Side-chain swaps in a nanobody directed at Sebaldella PtsN

A loop phenylalanine, lying near a helix that mixes greasy and charged side chains, marks the binding site studied here on PtsN, a PTS IIA-like nitrogen-regulatory protein from Sebaldella. All structures and binding effects below were computed, and only experiment could confirm them.

Target sequence: MLNNFLDNRCIELKSNYDSYEDLITNVSRELLKYGYVKESFLENILGREKQYPTGFELGGKYNIAIPHTDMENVLKPVIYIVVLDRPVMFKSAEDGKSDISVDIVFVISLNEKDKHIVVLEELMKIFSKNDLIEKIKNSEDKDELIRLIYEEE

Starting nanobody: QVQLVETGGGLVQAGGSLRLSCAASGNISSFNTVGWYRQAPGKQRELVAAITRDGSTNYADSVQGRFTISRDNAKNAVYLQMNSLTPEDTAVYFCNAWKITTDDPSYVGSYWGQGTQVTVSS

Folding the sequences together gives this model.
């Protein structure tokens, strides 16, 4: 199911960013370049992350974030995955104030309401599996990462 | 504010059973996923079991066949039935719940309880 929203061009391994703003800016520019999003996407996803942060602790070794914005900013559905070499700080979705050291970022670009719920529920299944998150974090190539997600469906 | 409260922990002998309950300050049926995690001293917190709104379940390999997660919307609770307990099951058990709103923009929340101690004596 999630494989329908993966694109090899929308995966970064062992990336480094100085801030979540830099990460989201770069991802938004790539998504715009590939025709997945409108020009308005960057401003809106950045503003939304500030207002409703998406950092989550998973209870294991690695933490995640799921930046996303309004469906009207999206032309074609995709999930852009950034596996970080070193953590980037996001604010906690739970309290909006605490810093979360995030190791994997899932930038969610969806243009249908029904798909939003289903994609997020499928991602939650992945997030509940600490062993799988470790394998994703340590993936050596993009095809391995895609295979890990496919095999857990 | 969402609050999750775990109950049912305690001391039990190996081979025994316990039933944990997770109650929410709001309606438990409003959460997309509710899960049980555990953390033994010096170890990472690990998933034990999870249940989605549609009733799908997921279990850690170490508890498969011994533990059962269930949701009772009428009692406003999610349960973890733990059978055939061993000392290796000794841990603090935490309830976690995820809530997704479908309004545009979508909101995602993740909430943790304070935990309940389970101790299995040999």
């Amino acid at each position: 199911m999630l494989n329908n929203f993966l694109d090899n061009r929308c995966i970064e391994l062992k990336s480094n960013y100085d801030s979540y703003e830099d990460l989201i800016t770069n991802v938004s520019r790539e998504l715009l370049k590939y025709g997945y999003v409108k020009e308005s996407f960057l401003e809106n996803i950045l503003g939304r992350e500030k207002q409703y942060p998406t950092g989550f602790e998973l209870g294991g070794k690695y933490n995640i974030a799921i930046p996303h914005t309004d469906m009207e900013n999206v032309l074609k559905p995709v999930i852009y995955i950034v596996v970080l070499d070193r953590p980037v700080m996001f604010k906690s979705a739970e309290d909006g104030k605490s810093d979360i050291s995030v190791d994997i970022v899932f930038v969610i670009s969806l243009n249908e309401k029904d798909k939003h719920i289903v994609v997020l529920e499928e991602l939650m299944k992945i997030f509940s599996k600490n062993d799988l998150i470790e394998k994703i974090k340590n993936s050596e190539d993009k095809d391995e990462l895609i295979r890990l997600i496919y095999e857990e469906e | 504010q969402v609050q999750l409260v775990e109950t049912g922990g305690g001391l039990v002998q190996a081979g025994g059973s316990l039933r944990l309950s997770c109650a929410a300050s709001g309606n438990i049926s409003s959460f997309n996923t509710v899960g049980w995690y555990r953390q033994a001293p010096g170890k990472q917190r690990e998933l034990v079991a999870a249940i989605t709104r549609d009733g799908s379940t997921n279990y850690a390999d170490s508890v498969q066949g011994r533990f059962t997660i269930s949701r009772d919307n009428a009692k406003n609770a999610v349960y973890l039935q733990m059978n055939s307990l061993t000392p290796e099951d000794t841990a603090v058990y935490f309830c976690n719940a995820w809530k997704i709103t479908t309004d545009d923009p979508s909101y995602v929340g993740s909430y943790w309880g304070q935990g309940t101690q389970v101790t299995v004596s040999s």

Numbering runs sequentially along each chain rather than by an antibody scheme. The nanobody met the target mainly through CDR3, with help from CDR1, CDR2 and the framework. Each candidate carried swaps made in the current lead, initially the starting nanobody, and was compared with it.

The first candidate, N32S, replaced a CDR1 asparagine that hydrogen-bonded to the target's Glu121. Its predicted bond with the target was stronger, and it became the current lead. Serine kept the hydrogen bond and packed on target Met124, while binder Arg53 gained a salt bridge to Glu121. The smaller side chain may have let the region settle closer.

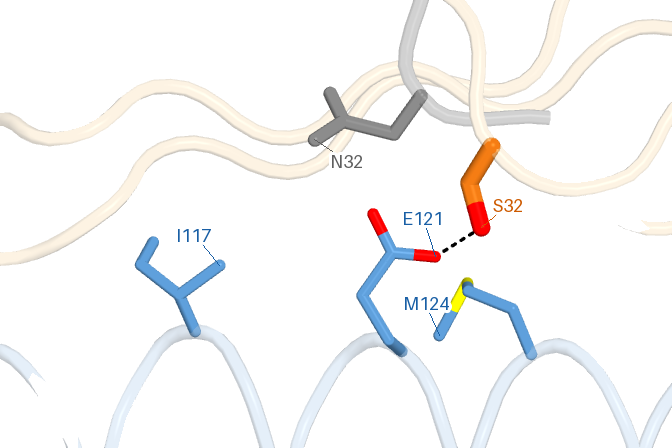
N32S beside target Ile117, Glu121 and Met124, with the old side chain gray, the new one orange and target residues blue. Here and below, any dashes link polar atoms that lie close in one sampled model; the text follows the consensus of the predictions, so the two can differ.

T52V changed a CDR2 threonine resting on the target's Lys125. The modelled grip was looser than before. Valine kept that packing, but binder Thr102 lost a hydrogen bond to target Lys113. A hydroxyl may suit the charged lysine better than a methyl does.

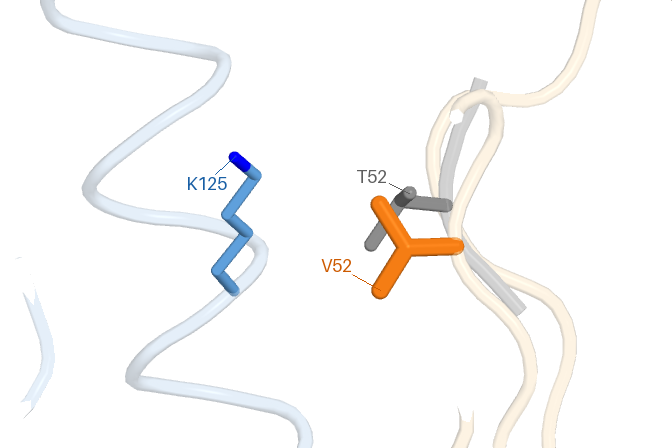
T52V beside target Lys125.

Next came S32R, W98V and G109Q together. Ser32 had contacted the target's Glu121 and Met124; in CDR3, Trp98 had covered its Phe56, Leu58, Met124 and Phe127, and Gly109 had grazed Phe56. Predicted binding was greatly weakened. No reliable binding arrangement emerged, leaving no contacts from which to apportion blame.

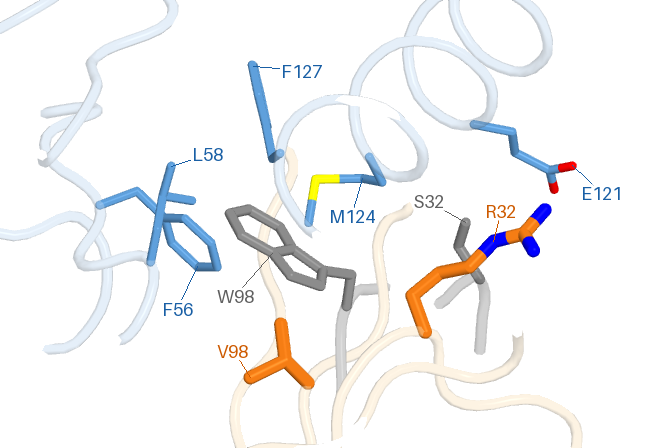
S32R and W98V with target Phe56, Leu58, Glu121, Met124 and Phe127.

S106Y enlarged a CDR3 serine whose backbone hydrogen-bonded to the target's His68. Computed affinity increased, and the swap was carried forward. Tyrosine kept that bond, added a backbone bond to target Arg48, and packed on His68, His116 and Leu120. Its ring probably filled space that serine had left empty, outweighing Ser32's lost hydrogen bond to Glu121.

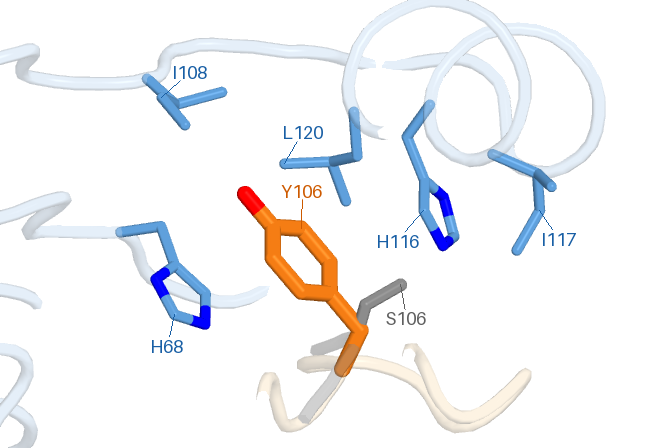
S106Y among target His68, Ile108, His116, Ile117 and Leu120.

S110Q lengthened a CDR3 serine lying against the target's Phe56. Predicted affinity was compromised. Glutamine still touched Phe56 and reached the backbone of target Glu57, but packing on Glu121 and Asp70 was lost elsewhere. The extra bulk may have nudged the binder out of position.

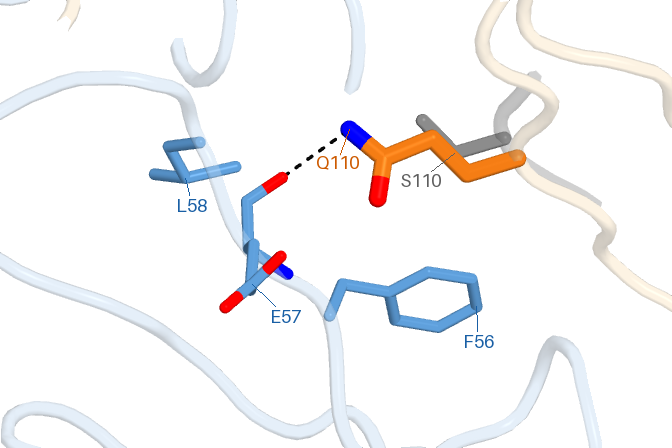
S110Q near target Phe56, Glu57 and Leu58.

Another candidate combined N58R, T102S and S110Q. Asn58 in CDR2 had packed on the target's Lys129, Thr102 in CDR3 had made a backbone hydrogen bond with Lys113, and Ser110 had touched Phe56. Modelling suggested that the binder lost affinity. Arg58 sat near the like-charged Lys129, Ser102 lacked the Lys113 bond, and Gln110 again reached Glu57. Since S110Q had been unfavorable alone, the other swaps could not be judged.

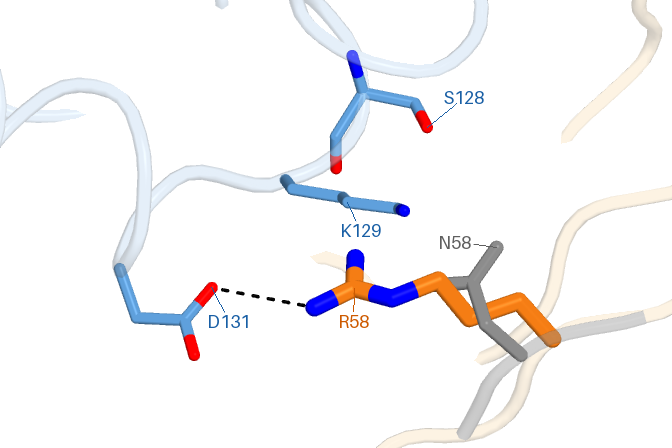
N58R near target Ser128, Lys129 and Asp131.

W98V alone shrank the tryptophan spanning the target's Phe56, Leu58, Met124 and Phe127. The computed bond was far weaker than in the current lead. Valine reached only Met124, presumably leaving most of this hydrophobic patch uncovered. This swap could have accounted for much of the loss when it accompanied S32R and G109Q.

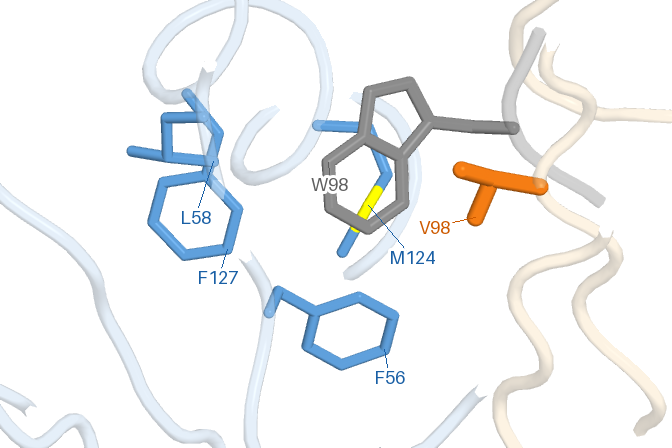
W98V facing target Phe56, Leu58, Met124 and Phe127.

S110V placed a branched, nonpolar side chain where serine met the target's Phe56. The predicted grip loosened. Valine kept the contact, but packing on target Glu121 and Asp70 disappeared, as it had with glutamine. The position seemed to prefer a small residue over either larger one.

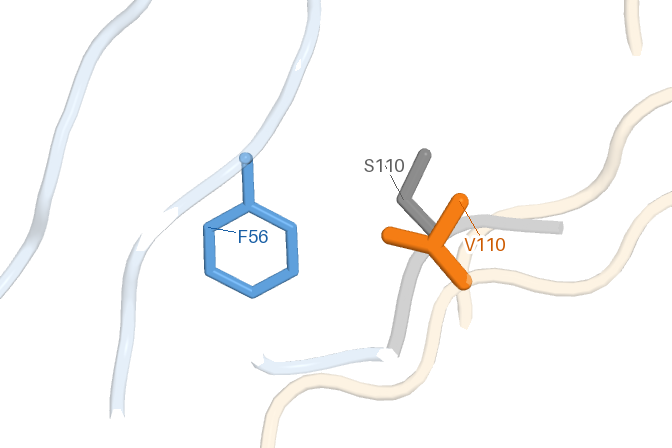
S110V against target Phe56.

R53K, V108M and G109F were introduced together. Arg53 in CDR2 had packed on and ion-paired with the target's Glu121, Val108 in CDR3 had touched Phe56 and Ile66, and Gly109 had skimmed Phe56. Modelled binding was sharply weakened. Lys53 kept only the salt bridge, Met108 extended to target Leu120, Met124 and Phe127, and Phe109 found little to touch. Crowding or loss of glycine's flexibility may have mattered, but no swap was isolated.

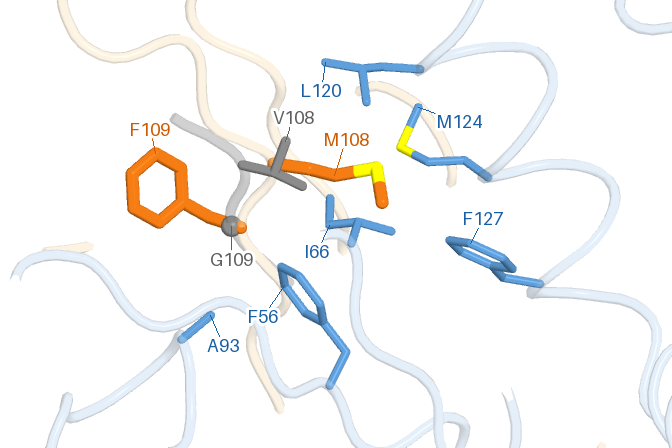
V108M and G109F with target Phe56, Ile66, Ala93, Leu120, Met124 and Phe127.

The next candidate carried N58Q, D104V and V108I. Asn58 had touched the target's Lys129, Asp104 in CDR3 had packed on Asp70 and Met71 and bonded to the Met71 backbone, and Val108 had met Phe56 and Ile66. Predicted affinity decreased steeply. Gln58 gained hydrogen bonds to target Ser128, but Val104 held no lasting contact and Ile108 traded Phe56 for His68 and Leu120. Binder Pro105 also left target Arg48 and Thr69, suggesting that the swaps jointly unseated the loop.

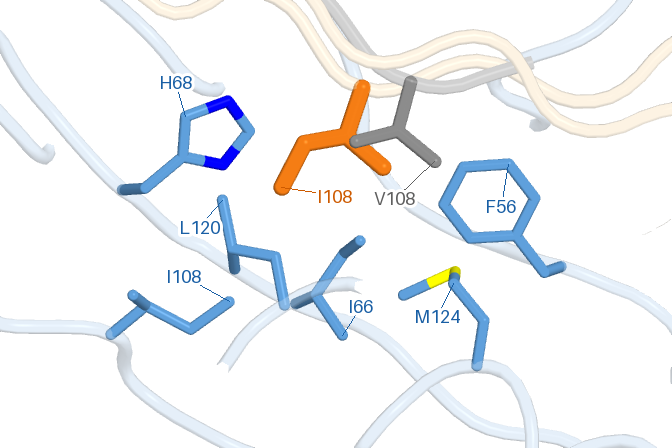
V108I among target Phe56, Ile66, His68, Ile108, Leu120 and Met124.

S32E put an acid where serine packed on the target's Glu121. Computed affinity was severely compromised. The two carboxylates lay close and probably repelled each other, and binder Arg53 and Ile100 both lost their packing on Glu121.

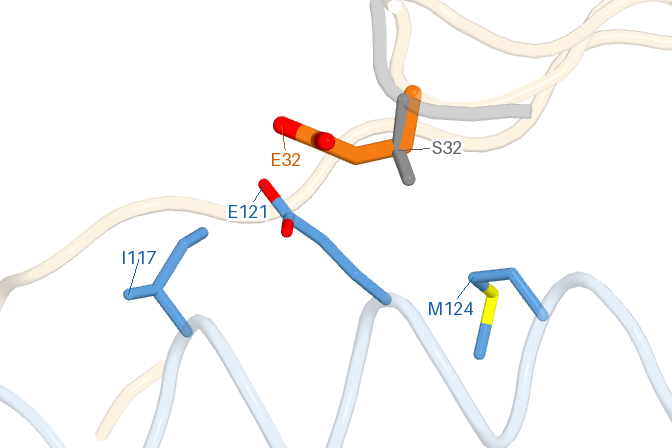
S32E near target Ile117, Glu121 and Met124.

A50P, Y106L and G109N followed as a set. Ala50 in CDR2 had brushed the target's Ser128, Tyr106 had engaged Arg48, His68, His116 and Leu120, and Gly109 had grazed Phe56. Modelling suggested a large loss of affinity. Pro50 packed on Ser128 and Asn109 remained marginal, while Leu106 kept Arg48 and His116 but exchanged His68 and Leu120 for Ile117. Losing the ring plausibly contributed, though both other swaps could have strained the backbone.

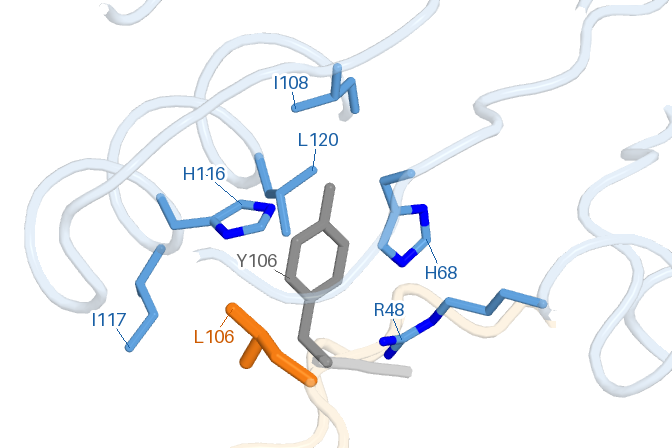
Y106L with target Arg48, His68, Ile108, His116, Ile117 and Leu120.

Y106R by itself replaced the ring packed on the target's His68, His116 and Leu120. The predicted bond was weaker. Arginine kept the backbone bond to His68, lost the one to Arg48, and packed on target Tyr52 instead. A flexible cation apparently suited this partly nonpolar pocket less well.

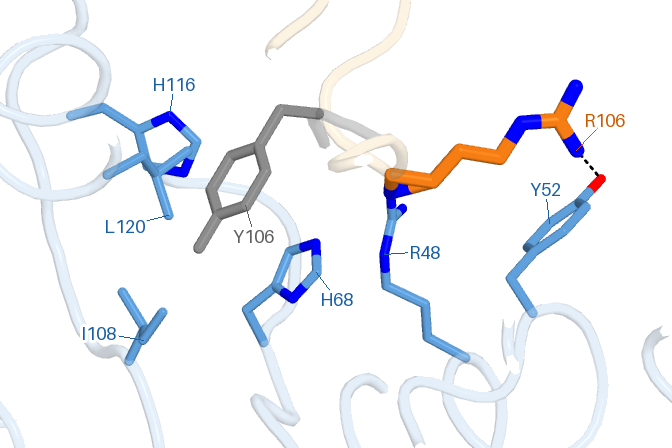
Y106R with target Arg48, Tyr52, His68, Ile108, His116 and Leu120.

D103R reversed the charge of a CDR3 aspartate at the fringe of the target's His116. The computed grip was looser. Arginine found no stable partner and no close contact was lost, so the contacts did not explain the result.

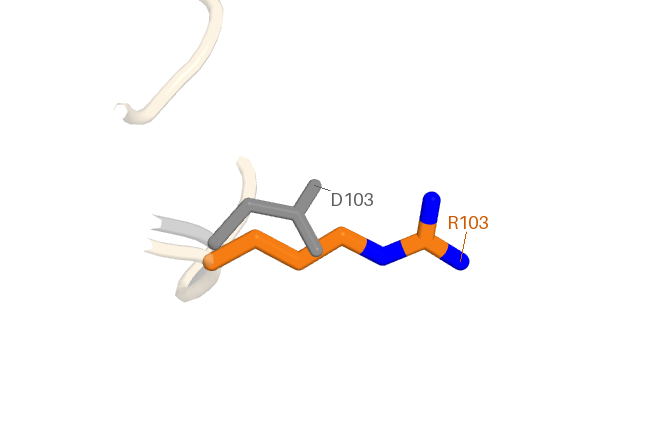
D103R, with no target residue close enough to be drawn.

S32N, I100D and Y106V formed another candidate. Ser32 had packed on the target's Glu121, Ile100 in CDR3 on Leu120 and Glu121, and Tyr106 on His68, His116 and Leu120. Predicted binding was much weakened. Asn32 made only glancing contact, Asp100 lay against Leu120, and Val106 kept both backbone bonds but packed only on His116. A charge against leucine and an emptier pocket were both plausible, but inseparable, causes.

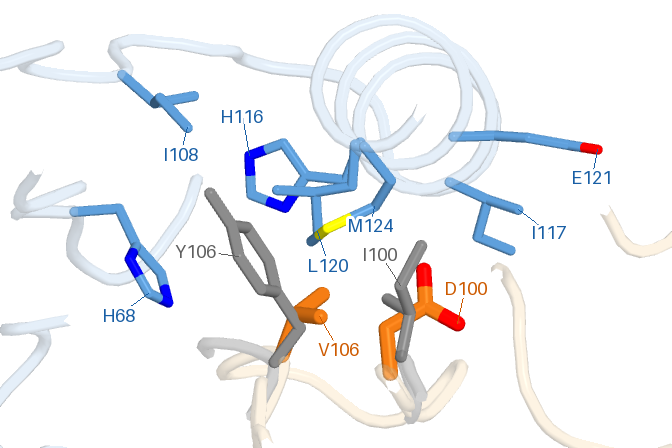
Y106V and I100D with target His68, Ile108, His116, Ile117, Leu120, Glu121 and Met124.

S32N was also combined with N58R and T102S, changing residues that had contacted the target's Glu121, Lys129 and Lys113, respectively. Modelled affinity increased, and this became the current lead. Asn32 packed on and hydrogen-bonded to Glu121, Arg58 packed on target Lys125 and bonded to Ser128, and Ser102 only skirted Asp114 and His116. Framework Tyr37 and Gln44 gained contacts with the target's Ser128, Gly60 and Lys61. A small shift in pose may have helped, but no single swap could be credited.

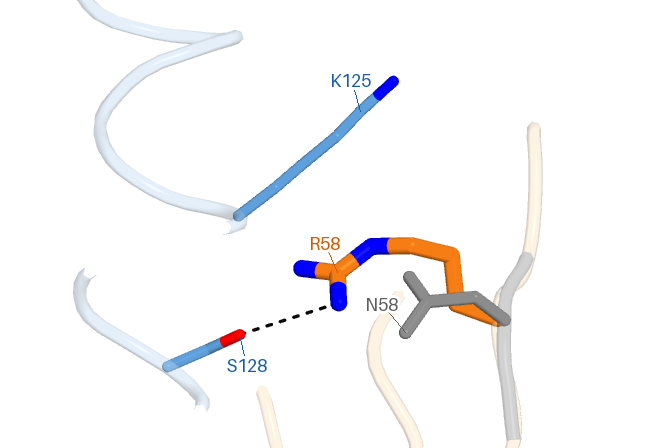
N58R near target Lys125 and Ser128, with the old binder laid onto the new pose.

Y106W enlarged the ring resting on the target's His68, His116 and Leu120. Predicted affinity was compromised. Tryptophan kept all of tyrosine's contacts and added target Ile66 and Ile108, so the contacts alone offered no explanation. The indole may have overfilled the pocket.

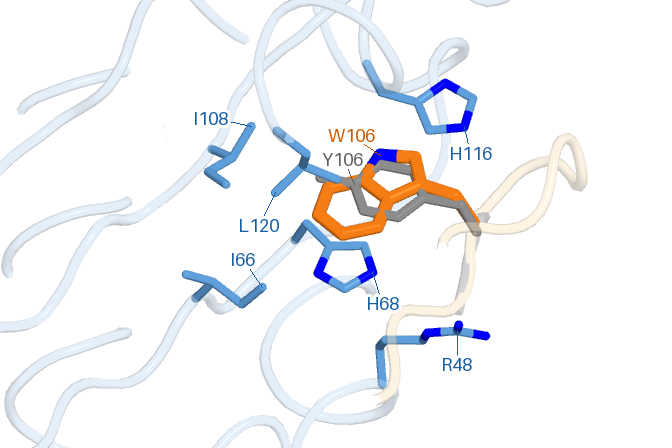
Y106W among target Arg48, Ile66, His68, Ile108, His116 and Leu120.

W98Y substituted a smaller aromatic for the tryptophan then packed on the target's Phe56, Met124 and Phe127. Modelling suggested that the binder lost much of its affinity. Like valine, tyrosine touched only Met124, and binder Ile100 lost that methionine. The indole's breadth, more than aromaticity alone, seemed necessary to span the patch.

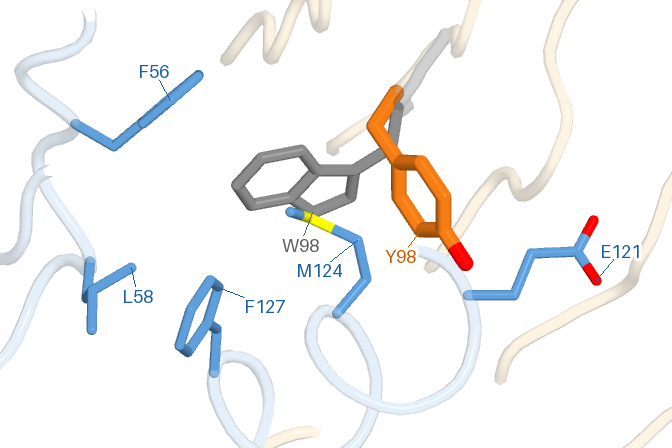
W98Y with target Phe56, Leu58, Glu121, Met124 and Phe127.

The best design overall came from the S32N, N58R and T102S candidate. With Asn32 restored, it differed from the start by N58R, T102S and S106Y, and it was predicted to bind far more strongly, through a confidently modelled interface.

Final nanobody: QVQLVETGGGLVQAGGSLRLSCAASGNISSFNTVGWYRQAPGKQRELVAAITRDGSTRYADSVQGRFTISRDNAKNAVYLQMNSLTPEDTAVYFCNAWKITSDDPYYVGSYWGQGTQVTVSS

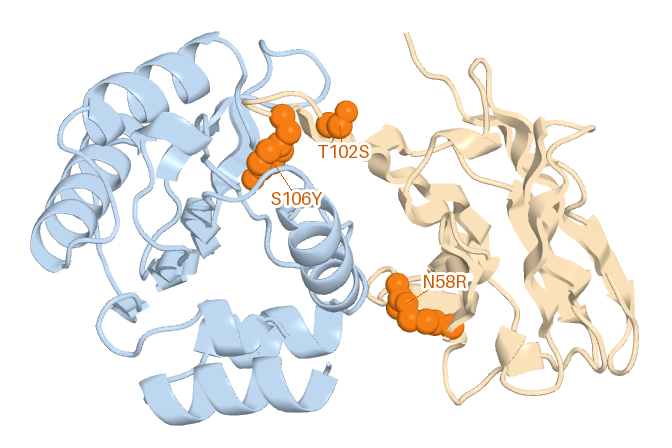
The final complex, with the target pale blue, the binder pale orange and side chains that differ from the start as orange spheres.

For this target, the predictions favor an interface carried by CDR3, with tryptophan at binder position 98 across the target's Phe56, Met124 and Phe127, and tyrosine at 106 against its His68, His116 and Leu120. They favor a small, neutral polar residue at binder position 32 facing target Glu121, along with the binder's Thr52, Asp103 and Ser110. Its Ile100, Asp104, Val108 and Gly109 are reasonable to retain, and Arg58 and Ser102 are compatible, although all were tested only in combinations. The predictions argue against an acid opposite Glu121, a smaller residue at 98, arginine at 103 or 106, and extra bulk at 110 or beyond tyrosine at 106, even when it adds contacts.